# Side-chain choices in a minibinder for a Lin0512 family protein

The target is a Lin0512 family protein from Thermococci.

Target sequence: MKVSEWRRYVIEIGMGIDQHGQDPTKAAIKAIKDAITRVCTVGLLELFELDLERDIKAEILIGVPYSQRVNIEKVKEVIPLPCEKVVKIVEGGLKGPGIALKEFGDKTNEILVAIAFITLYVRR

Starting binder sequence: SARDRRISSAVKYVQNLLKQGFADQALDVFRAAKAKYPAILDPQFRKQFQDFAAEHPEHRDFIDGLLQ

Here is the predicted structure of the unmutated complex.
């Protein structure tokens, strides 16, 4: 039995693409926003019996190419729940085949694909 | 009070959703919170929303719509 009061409530997955410019922060942000659109916040009526600041925490796992370039603070800023957030960025995702267009800011022909997991924990 | 803290945290969630461009979700969350806690329309929480609208004028019409 877990000693912690925290229990896993929901896991959501998102995908984000940075088609041009090879910007892993943009890909990661799009992945998080995609995951957020899948979180059914209306279906979380039991959450309003909770203090969303103190009784929720979010663990965010992001896999993306060039992960060390990601601006973690910008990633945290786009998560709207007013709770504690722990963000972990790892090397992952995919580099897809694209076409380099200089006017779009491309350095390579790579399309960056990021994957995000948002895990919400609750306590009572 | 614990109820007031829960309502205030829901207001913050609505405001954050709106700031991040999730207007449809912000509306859904507000409606669910109001169904659970009609007191979200009490003066203290109306002020919390109105202070946000003053700081973020681009969202004033949305906030005014919530508080009708």
């Amino acid at each position: 039995m877990k000693v912690s009061e925290w229990r896993r409530y929901v896991i959501e997955i998102g995908m984000g693409i940075d088609q041009h410019g090879q910007d892993p922060t943009k890909a990661a942000i799009k992945a998080i926003k995609d995951a957020i659109t899948r979180v059914c916040t209306v279906g979380l009526l039991e959450l309003f019996e909770l203090d969303l600041e103190r009784d929720i925490k979010a663990e965010i796992l992001i896999g993306v190419p060039y992960s060390q370039r990601v601006n973690i603070e910008k990633v945290k800023e786009v998560i709207p729940l007013p709770c504690e957030k722990v963000v972990k960025i790892v090397e992952g995702g995919l580099k897809g085949p694209g076409i380099a267009l200089k006017e779009f800011g491309d350095k390579t022909n790579e399309i960056l694909v990021a994957i995000a997991f948002i895990t919400l924990y609750v306590r009572r | 009070s614990a109820r007031d803290r829960r309502i205030s945290s829901a207001v913050k969630y609505v405001q954050n959703l709106l700031k991040q461009g999730f207007a449809d979700q912000a509306l859904d969350v507000f409606r669910a919170a109001k169904a659970k806690y009609p007191a979200i329309l009490d003066p203290q929480f109306r002020k919390q929303f109105q202070d946000f609208a003053a700081e973020h004028p681009e969202h004033r019409d949305f906030i005014d719509g919530l508080l009708q």

All structures and binding effects described here come from computation, not from measurement.

## The middle of helix 1 and sites further along the binder

Trial 1 combines p.Lys12Arg and p.Tyr13Trp in the binder's helix 1. The variant's predicted grip on the target is looser than before. Arg12 keeps the salt bridge to target Glu53 but loses the lysine's packing against Glu53 and Pro82. Trp13 retains the tyrosine's contacts with target Leu52, Pro80, Leu81 and Pro82, and also reaches Leu44 and Phe48. Meanwhile, binder Ser9 loses its hydrogen bond to the backbone of target Leu52, so the larger ring may be displacing the helix. Neither mutation can be blamed alone, and the starting design remains the current lead.

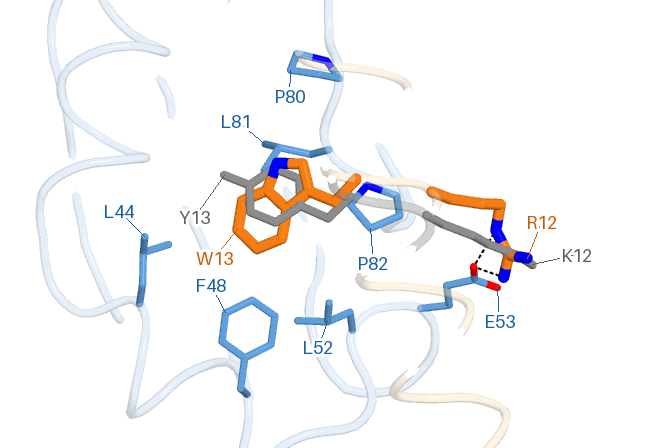
p.Tyr13Trp and p.Lys12Arg, with old side chains in gray, new ones in orange, and target residues including Phe48, Leu52, Glu53 and Pro82 in blue. Each close-up shows one of several predicted models, with close polar atoms joined by dashes; only those that persist from model to model count as bonds in the text.

Trial 2 makes p.Asp42Glu in a binder loop. In the model, association with the target seems to hold. Neither acidic side chain has a steady target contact, and the mutation is not kept.

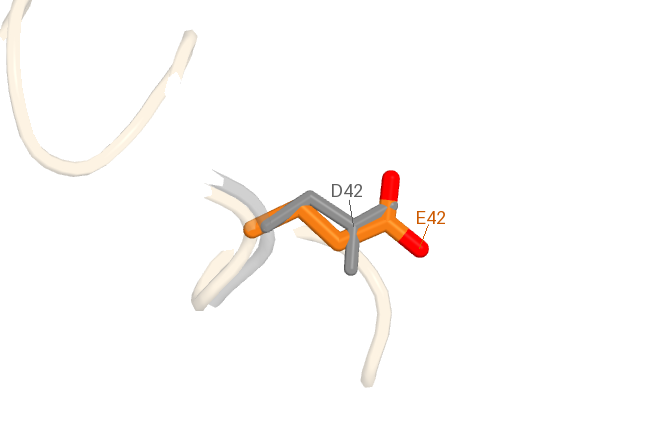
p.Asp42Glu, with no target residue close enough to draw.

Trial 3 pairs p.Arg5Asp with p.Tyr13Trp, both in helix 1. Together they are expected to lower affinity for the target. Arg5 forms a salt bridge with target Asp51, whereas Asp5 carries the same charge as that partner and makes no steady contact. Trp13 again reaches target Leu44 and Phe48, this time losing Pro80, and Ser9 again gives up its bond to the target backbone. Tryptophan at 13 is suspect, although it is never tested alone. The pair is dropped.

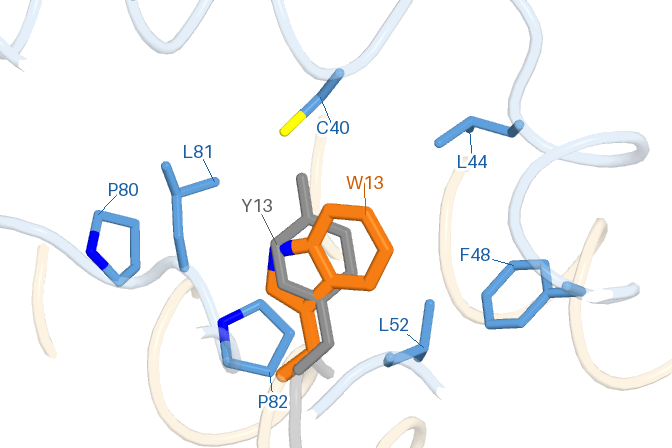
p.Tyr13Trp beside target Leu44, Phe48, Leu52 and Pro80 to Pro82.

Trial 4 places p.Ala23Gln in helix 2. The short version of the prediction: likely no change. Neither the methyl group nor the longer amide engages the target, and the current lead keeps alanine.

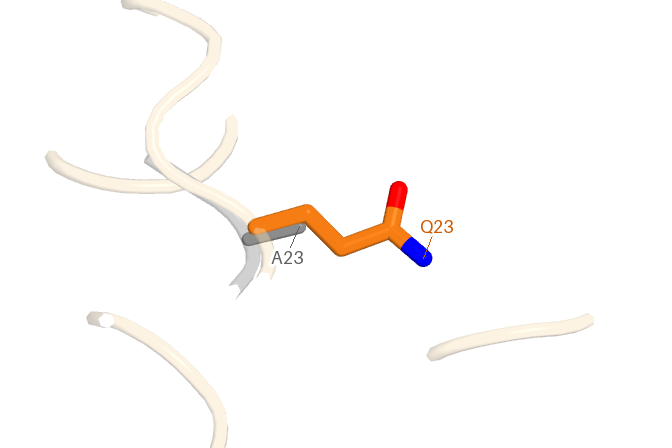
p.Ala23Gln, with no target residue within drawing range.

Trial 5, p.Lys34His in helix 2, is computed to be neutral for binding. Neither residue makes steady contact with the target, which probably explains why giving up the charge matters so little. Lys34 stays.

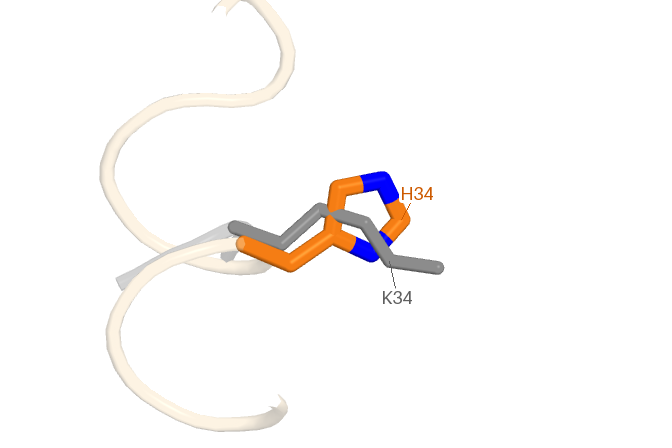
p.Lys34His, with no target residue near enough to show.

## Binder positions 17, 12 and 10, with sites in other helices

Trial 6 introduces p.Leu17Trp in helix 1. This variant's modelled grip is tighter than before. Leucine touches only target Pro80, while the broad indole ring also covers Ile36 and Thr41, plausibly burying more nonpolar surface. Elsewhere, binder Arg6 gains a salt bridge to target Glu49, and binder Ala32 meets target Val42 and Leu45, while Ala10 and Val29 leave target Phe48. The variant becomes the current lead.

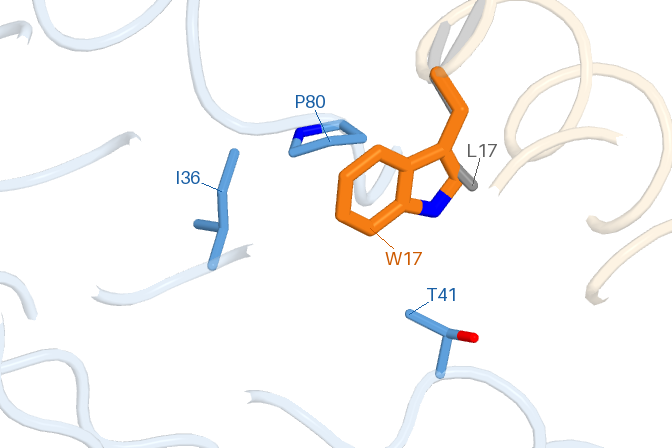
p.Leu17Trp with target Ile36, Thr41 and Pro80.

Trial 7 makes p.Asp64Glu in helix 4, and the predicted association seems to hold. The charge is conserved and neither residue has a steady partner on the target. The current lead is unchanged.

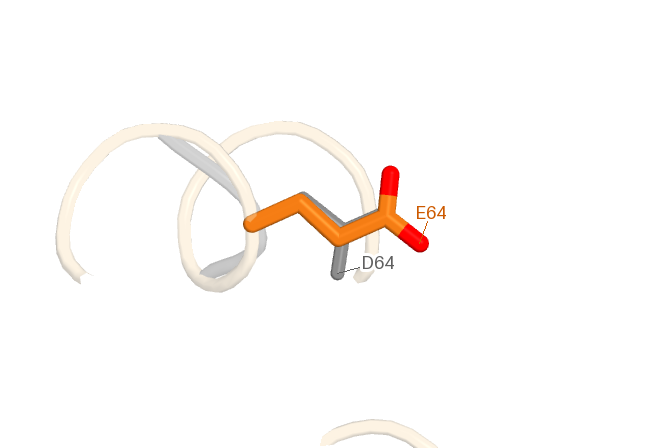
p.Asp64Glu, with no target residue close enough to appear.

Trial 8 combines p.Lys12Leu in helix 1 with p.Gln25Ala in helix 2. The pair is expected to lower affinity sharply. Lysine offers both a hydrocarbon stem for packing and a charged tip for target Glu53; leucine keeps only the contact with Pro82. Ala25 loses the glutamine's faint touch on target Thr37. Binder Arg6 also loses target Glu49, and Ser9 its backbone hydrogen bond. Weaker polar anchoring is a plausible cause, but the two mutations cannot be separated. Both are discarded.

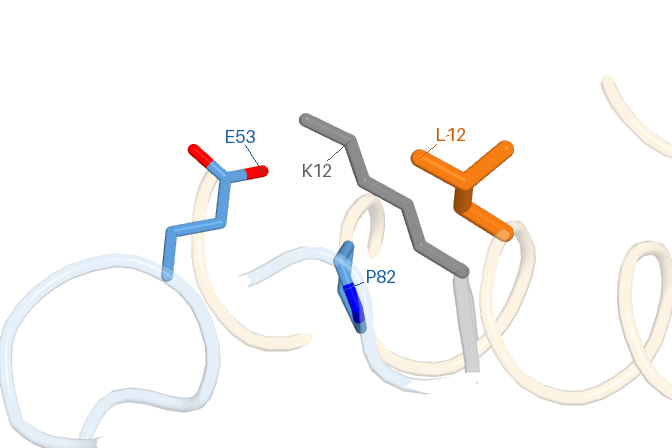
p.Lys12Leu beside target Glu53 and Pro82.

Trial 9 combines the reversion p.Trp17Leu with p.Gln48Lys in helix 3. The short version: likely worse binding, by prediction. Leu17 touches target Cys40 and Pro80 but gives up Ile36 and Thr41, and the contacts that Arg6 and Ala32 gain in trial 6 disappear. Binder position 48 has no steady target contact either way, so the simplest reading is that trial 6 is being undone. The current lead keeps Trp17.

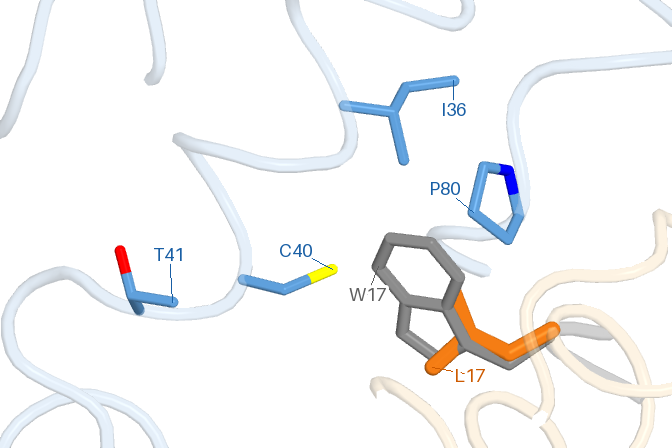
p.Trp17Leu among target Ile36, Cys40, Thr41 and Pro80.

Trial 10 joins p.Ala10His in helix 1 to p.Gln48Lys. The combination is predicted to be favorable for binding. Alanine only grazes target Leu45 and Leu52, whereas the histidine ring rests against both, apparently filling spare room. New polar links also appear: binder Tyr13 hydrogen-bonds to target Thr41, and binder Lys36 and Tyr37 make a salt bridge and a hydrogen bond with target Glu49. Lys48 still has no steady contact, making His10 the likelier contributor, though this trial does not isolate it. Both mutations enter the current lead.

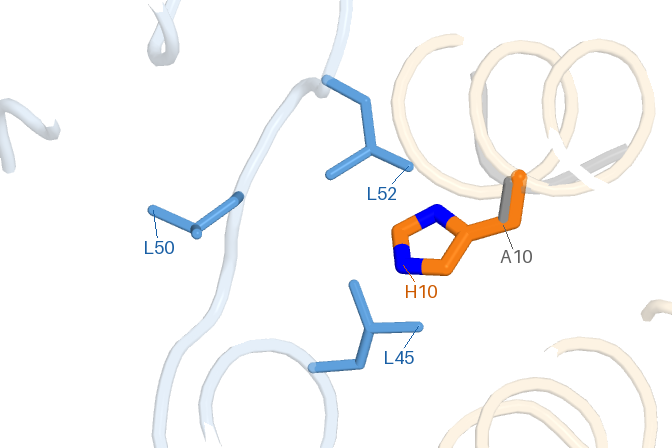
p.Ala10His with target Leu45, Leu50 and Leu52.

## The target loop from Phe48 to Arg54

Trial 11 makes p.Lys36Tyr at the end of the binder's helix 2. The computed grip is looser than before. Lysine forms a salt bridge with target Glu49 and a hydrogen bond to the backbone of Glu46. Tyrosine lies against target Phe48 and Glu49 but makes neither bond, and binder Arg6 loses its own salt bridge to Glu49. This acidic patch appears to value positive charge over aromatic packing, and Lys36 stays.

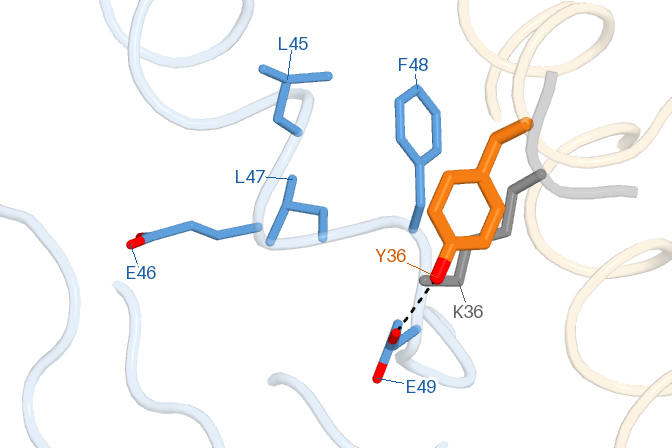
p.Lys36Tyr beside target Leu45 to Glu49.

Trial 12 combines p.Arg6Ile and p.Ser9Arg, early in helix 1. The modelled association seems to deteriorate greatly. Arg6 runs along target Glu49, Leu50 and Asp51, pairing its charge with Glu49, and Ser9 hydrogen-bonds to the backbone of target Leu52. Neither replacement makes any steady contact, and binder His10 also comes off target Leu52. This end of the helix seems to lose its seat, though either mutation could be responsible. Neither is kept.

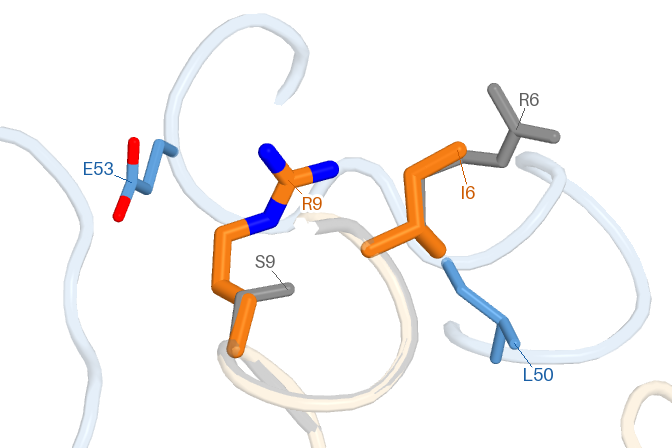
p.Ser9Arg and p.Arg6Ile near target Leu50 and Glu53, with the old binder laid onto the new pose.

Trial 13 tests p.Ser9Val alone. It is expected to lower affinity by a large margin. Valine touches target Leu52, Glu53 and Pro82, but it has no hydroxyl to bond with the Leu52 backbone. Binder Arg6 also loses its packing along target Glu49 to Asp51. Position 9 probably needs a small polar residue that lets the helix sit close, and extra nonpolar contact does not compensate. The current lead keeps serine.

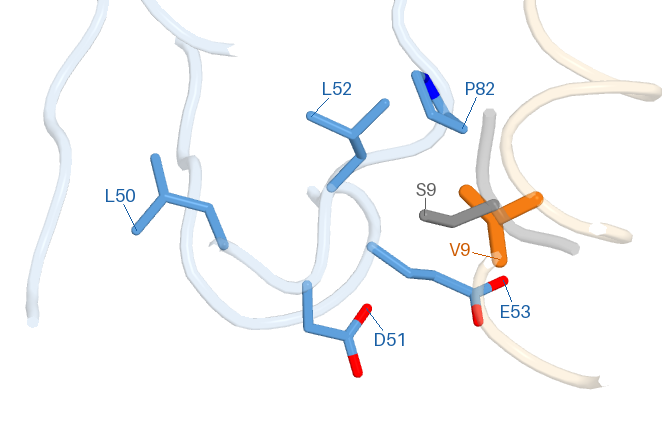
p.Ser9Val with target Leu50 to Glu53 and Pro82.

## The surface around target Ile36 and Pro80

Trial 14 returns to p.Trp17Leu, now with His10 and Lys48 in place. The short version of the prediction: likely better binding. Leucine keeps target Pro80 and gives up Ile36, but its binder neighbors move in. Phe22 reaches Pro80, the backbone of Gln20 hydrogen-bonds to target Lys33, and Gln25 bonds to the backbone of target Ile36. The variant becomes the current lead.

This design differs from that of trial 9 only by His10, so the comparison does isolate a predicted benefit from the histidine. With position 10 filled, the bulk of Trp17 may obstruct more than it contributes. The best residue at one site can depend on another.

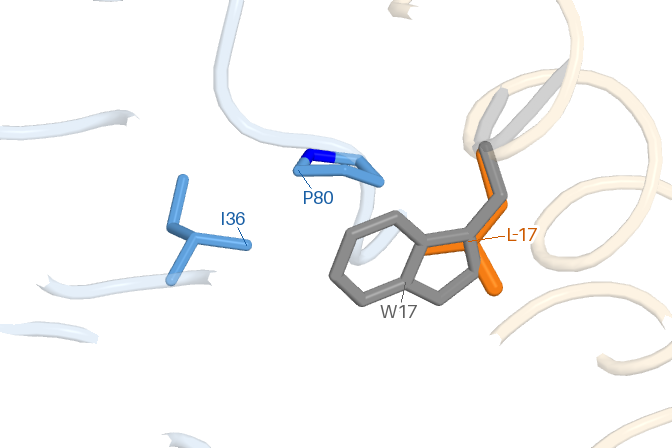
p.Trp17Leu beside target Ile36 and Pro80.

Trial 15 shortens the same side chain with p.Leu17Val, which is computed to be strongly unfavorable for binding. Valine still touches target Pro80, but the contacts just gained by binder Gln20, Phe22 and Gln25 vanish. Shorter, branched next to the backbone and less suited to a helix, valine may fail to hold those neighbors in position. Leu17 stays.

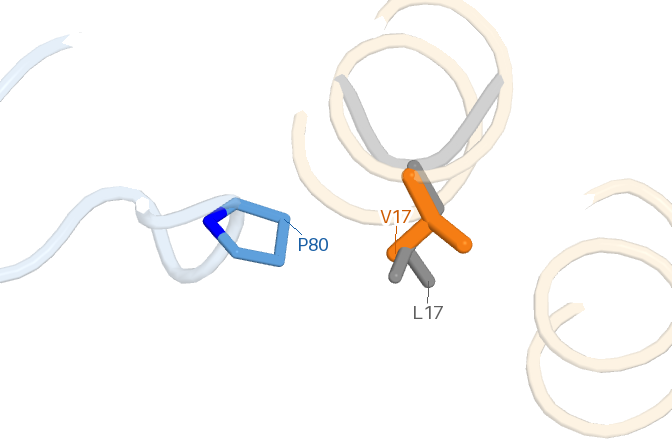
p.Leu17Val against target Pro80.

## The target's charged loop and the binder's helix 2

Trial 16 makes p.Arg5Trp near the start of helix 1. The predicted grip is much looser than before. In the current lead, Arg5 lies against target Arg54 despite their like charges, and tryptophan keeps that packing without the repulsion. The local contacts therefore do not explain the result. Further off, binder Tyr13 loses its hydrogen bond to target Thr41 and Val29 leaves target Leu45, suggesting a wider shift. Arg5 is retained.

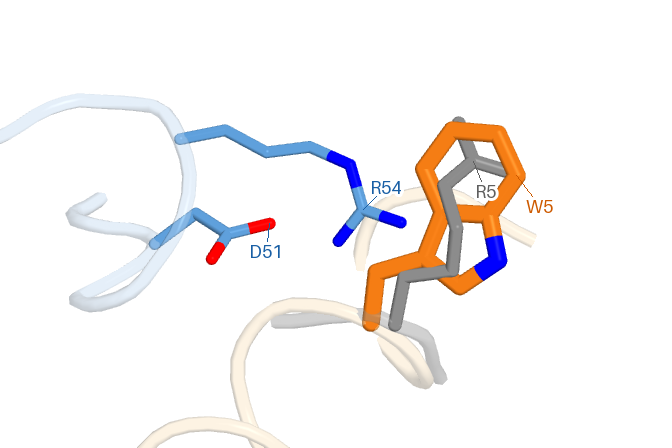
p.Arg5Trp near target Asp51 and Arg54.

Trial 17 makes p.Tyr37Arg in the loop after helix 2. In the model, association seems to deteriorate severely. Tyrosine both packs against target Glu49 and hydrogen-bonds to it. Arginine makes a salt bridge instead, but binder Arg6 loses its bridge to the same glutamate, His10 leaves target Leu45, and Tyr13 loses its bond to target Thr41. With Arg6 and Lys36 already there, another positive charge may simply compete for Glu49. Tyr37 stays.

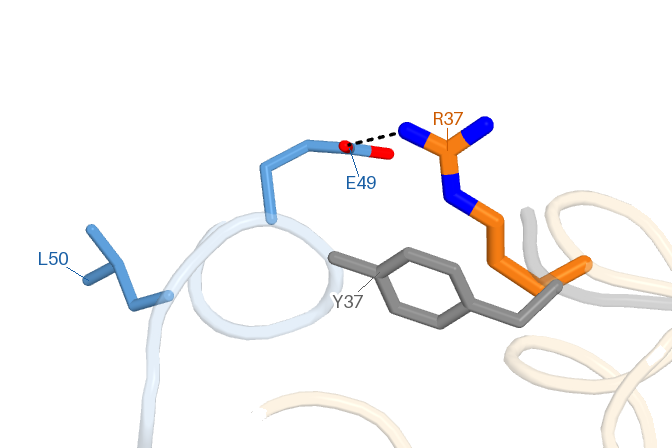
p.Tyr37Arg beside target Glu49 and Leu50.

Trial 18 tests p.Arg6Ala in helix 1, which is expected to lower affinity. Alanine keeps only a contact with target Asp51, losing the packing on Glu49 and Leu50 along with the salt bridge. Binder His10 gains a hydrogen bond to the backbone of target Leu50, but Tyr13 lets go of target Thr41. Both the reach and the charge of arginine probably matter, and it remains in the current lead.

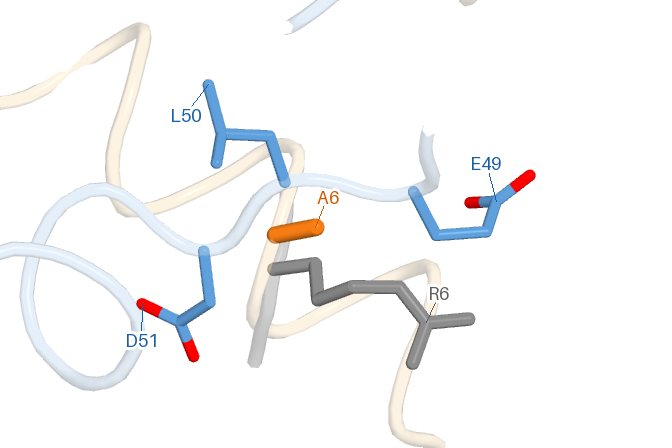
p.Arg6Ala with target Glu49, Leu50 and Asp51.

Trial 19 places p.Asp28Met in helix 2. The short version, as predicted: likely no change. Both side chains merely brush target Val42, so the nonpolar methionine finds little to bury. A new hydrogen bond from binder Gln20 to target Lys33 brings no clear benefit, and the mutation is not kept.

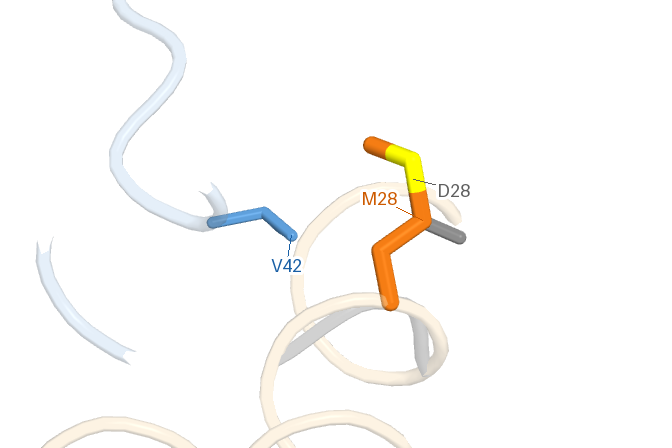
p.Asp28Met near target Val42.

## What this target wants from a binder

The best design overall is the one from trial 14. It differs from the start by p.Ala10His and p.Gln48Lys and is predicted to bind far better, with a confidently modelled interface.

Final binder sequence: SARDRRISSHVKYVQNLLKQGFADQALDVFRAAKAKYPAILDPQFRKKFQDFAAEHPEHRDFIDGLLQ

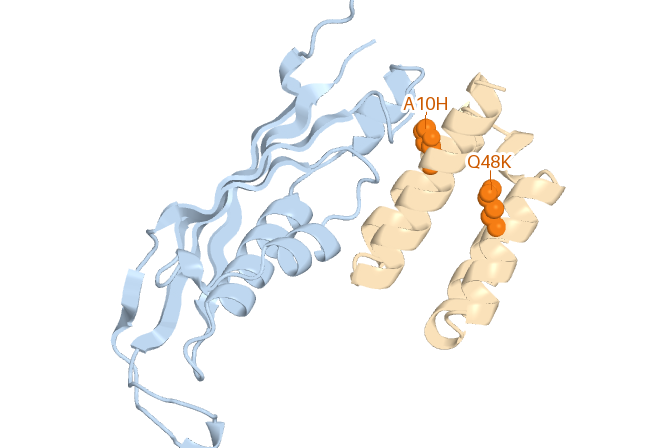
The final complex, with the target in pale blue, the binder in pale orange, and side chains that differ from the start as orange spheres.

The predictions favor a closely seated helix 1. Its small, polar Ser9 bonds to the backbone of target Leu52, and the His10 ring fills the space by target Leu45 and Leu52. Tyr13 covers target Leu52 and Pro80 to Pro82 while hydrogen-bonding to Thr41. With His10 present, leucine is the preferred residue tried at 17, beside target Pro80, where binder Asn16, Gln20, Phe22 and Gln25 complete the neighboring interface.

Around target Glu49, the predictions favor long, positive side chains at binder positions 6 and 36 and a hydrogen-bonding aromatic ring at 37. They also favor keeping Arg5, for unclear reasons, and Lys12, although the evidence there comes only from paired mutations.

The changes to avoid, on these predictions, are a nonpolar or bulky residue at 9, valine at 17, tryptophan at 5 and probably at 13, removing the charge at 6 or 36, and adding a positive one at 37. The substitutions tried at binder positions 23, 28, 34, 42 and 64, which have little or no target contact, leave computed binding about the same.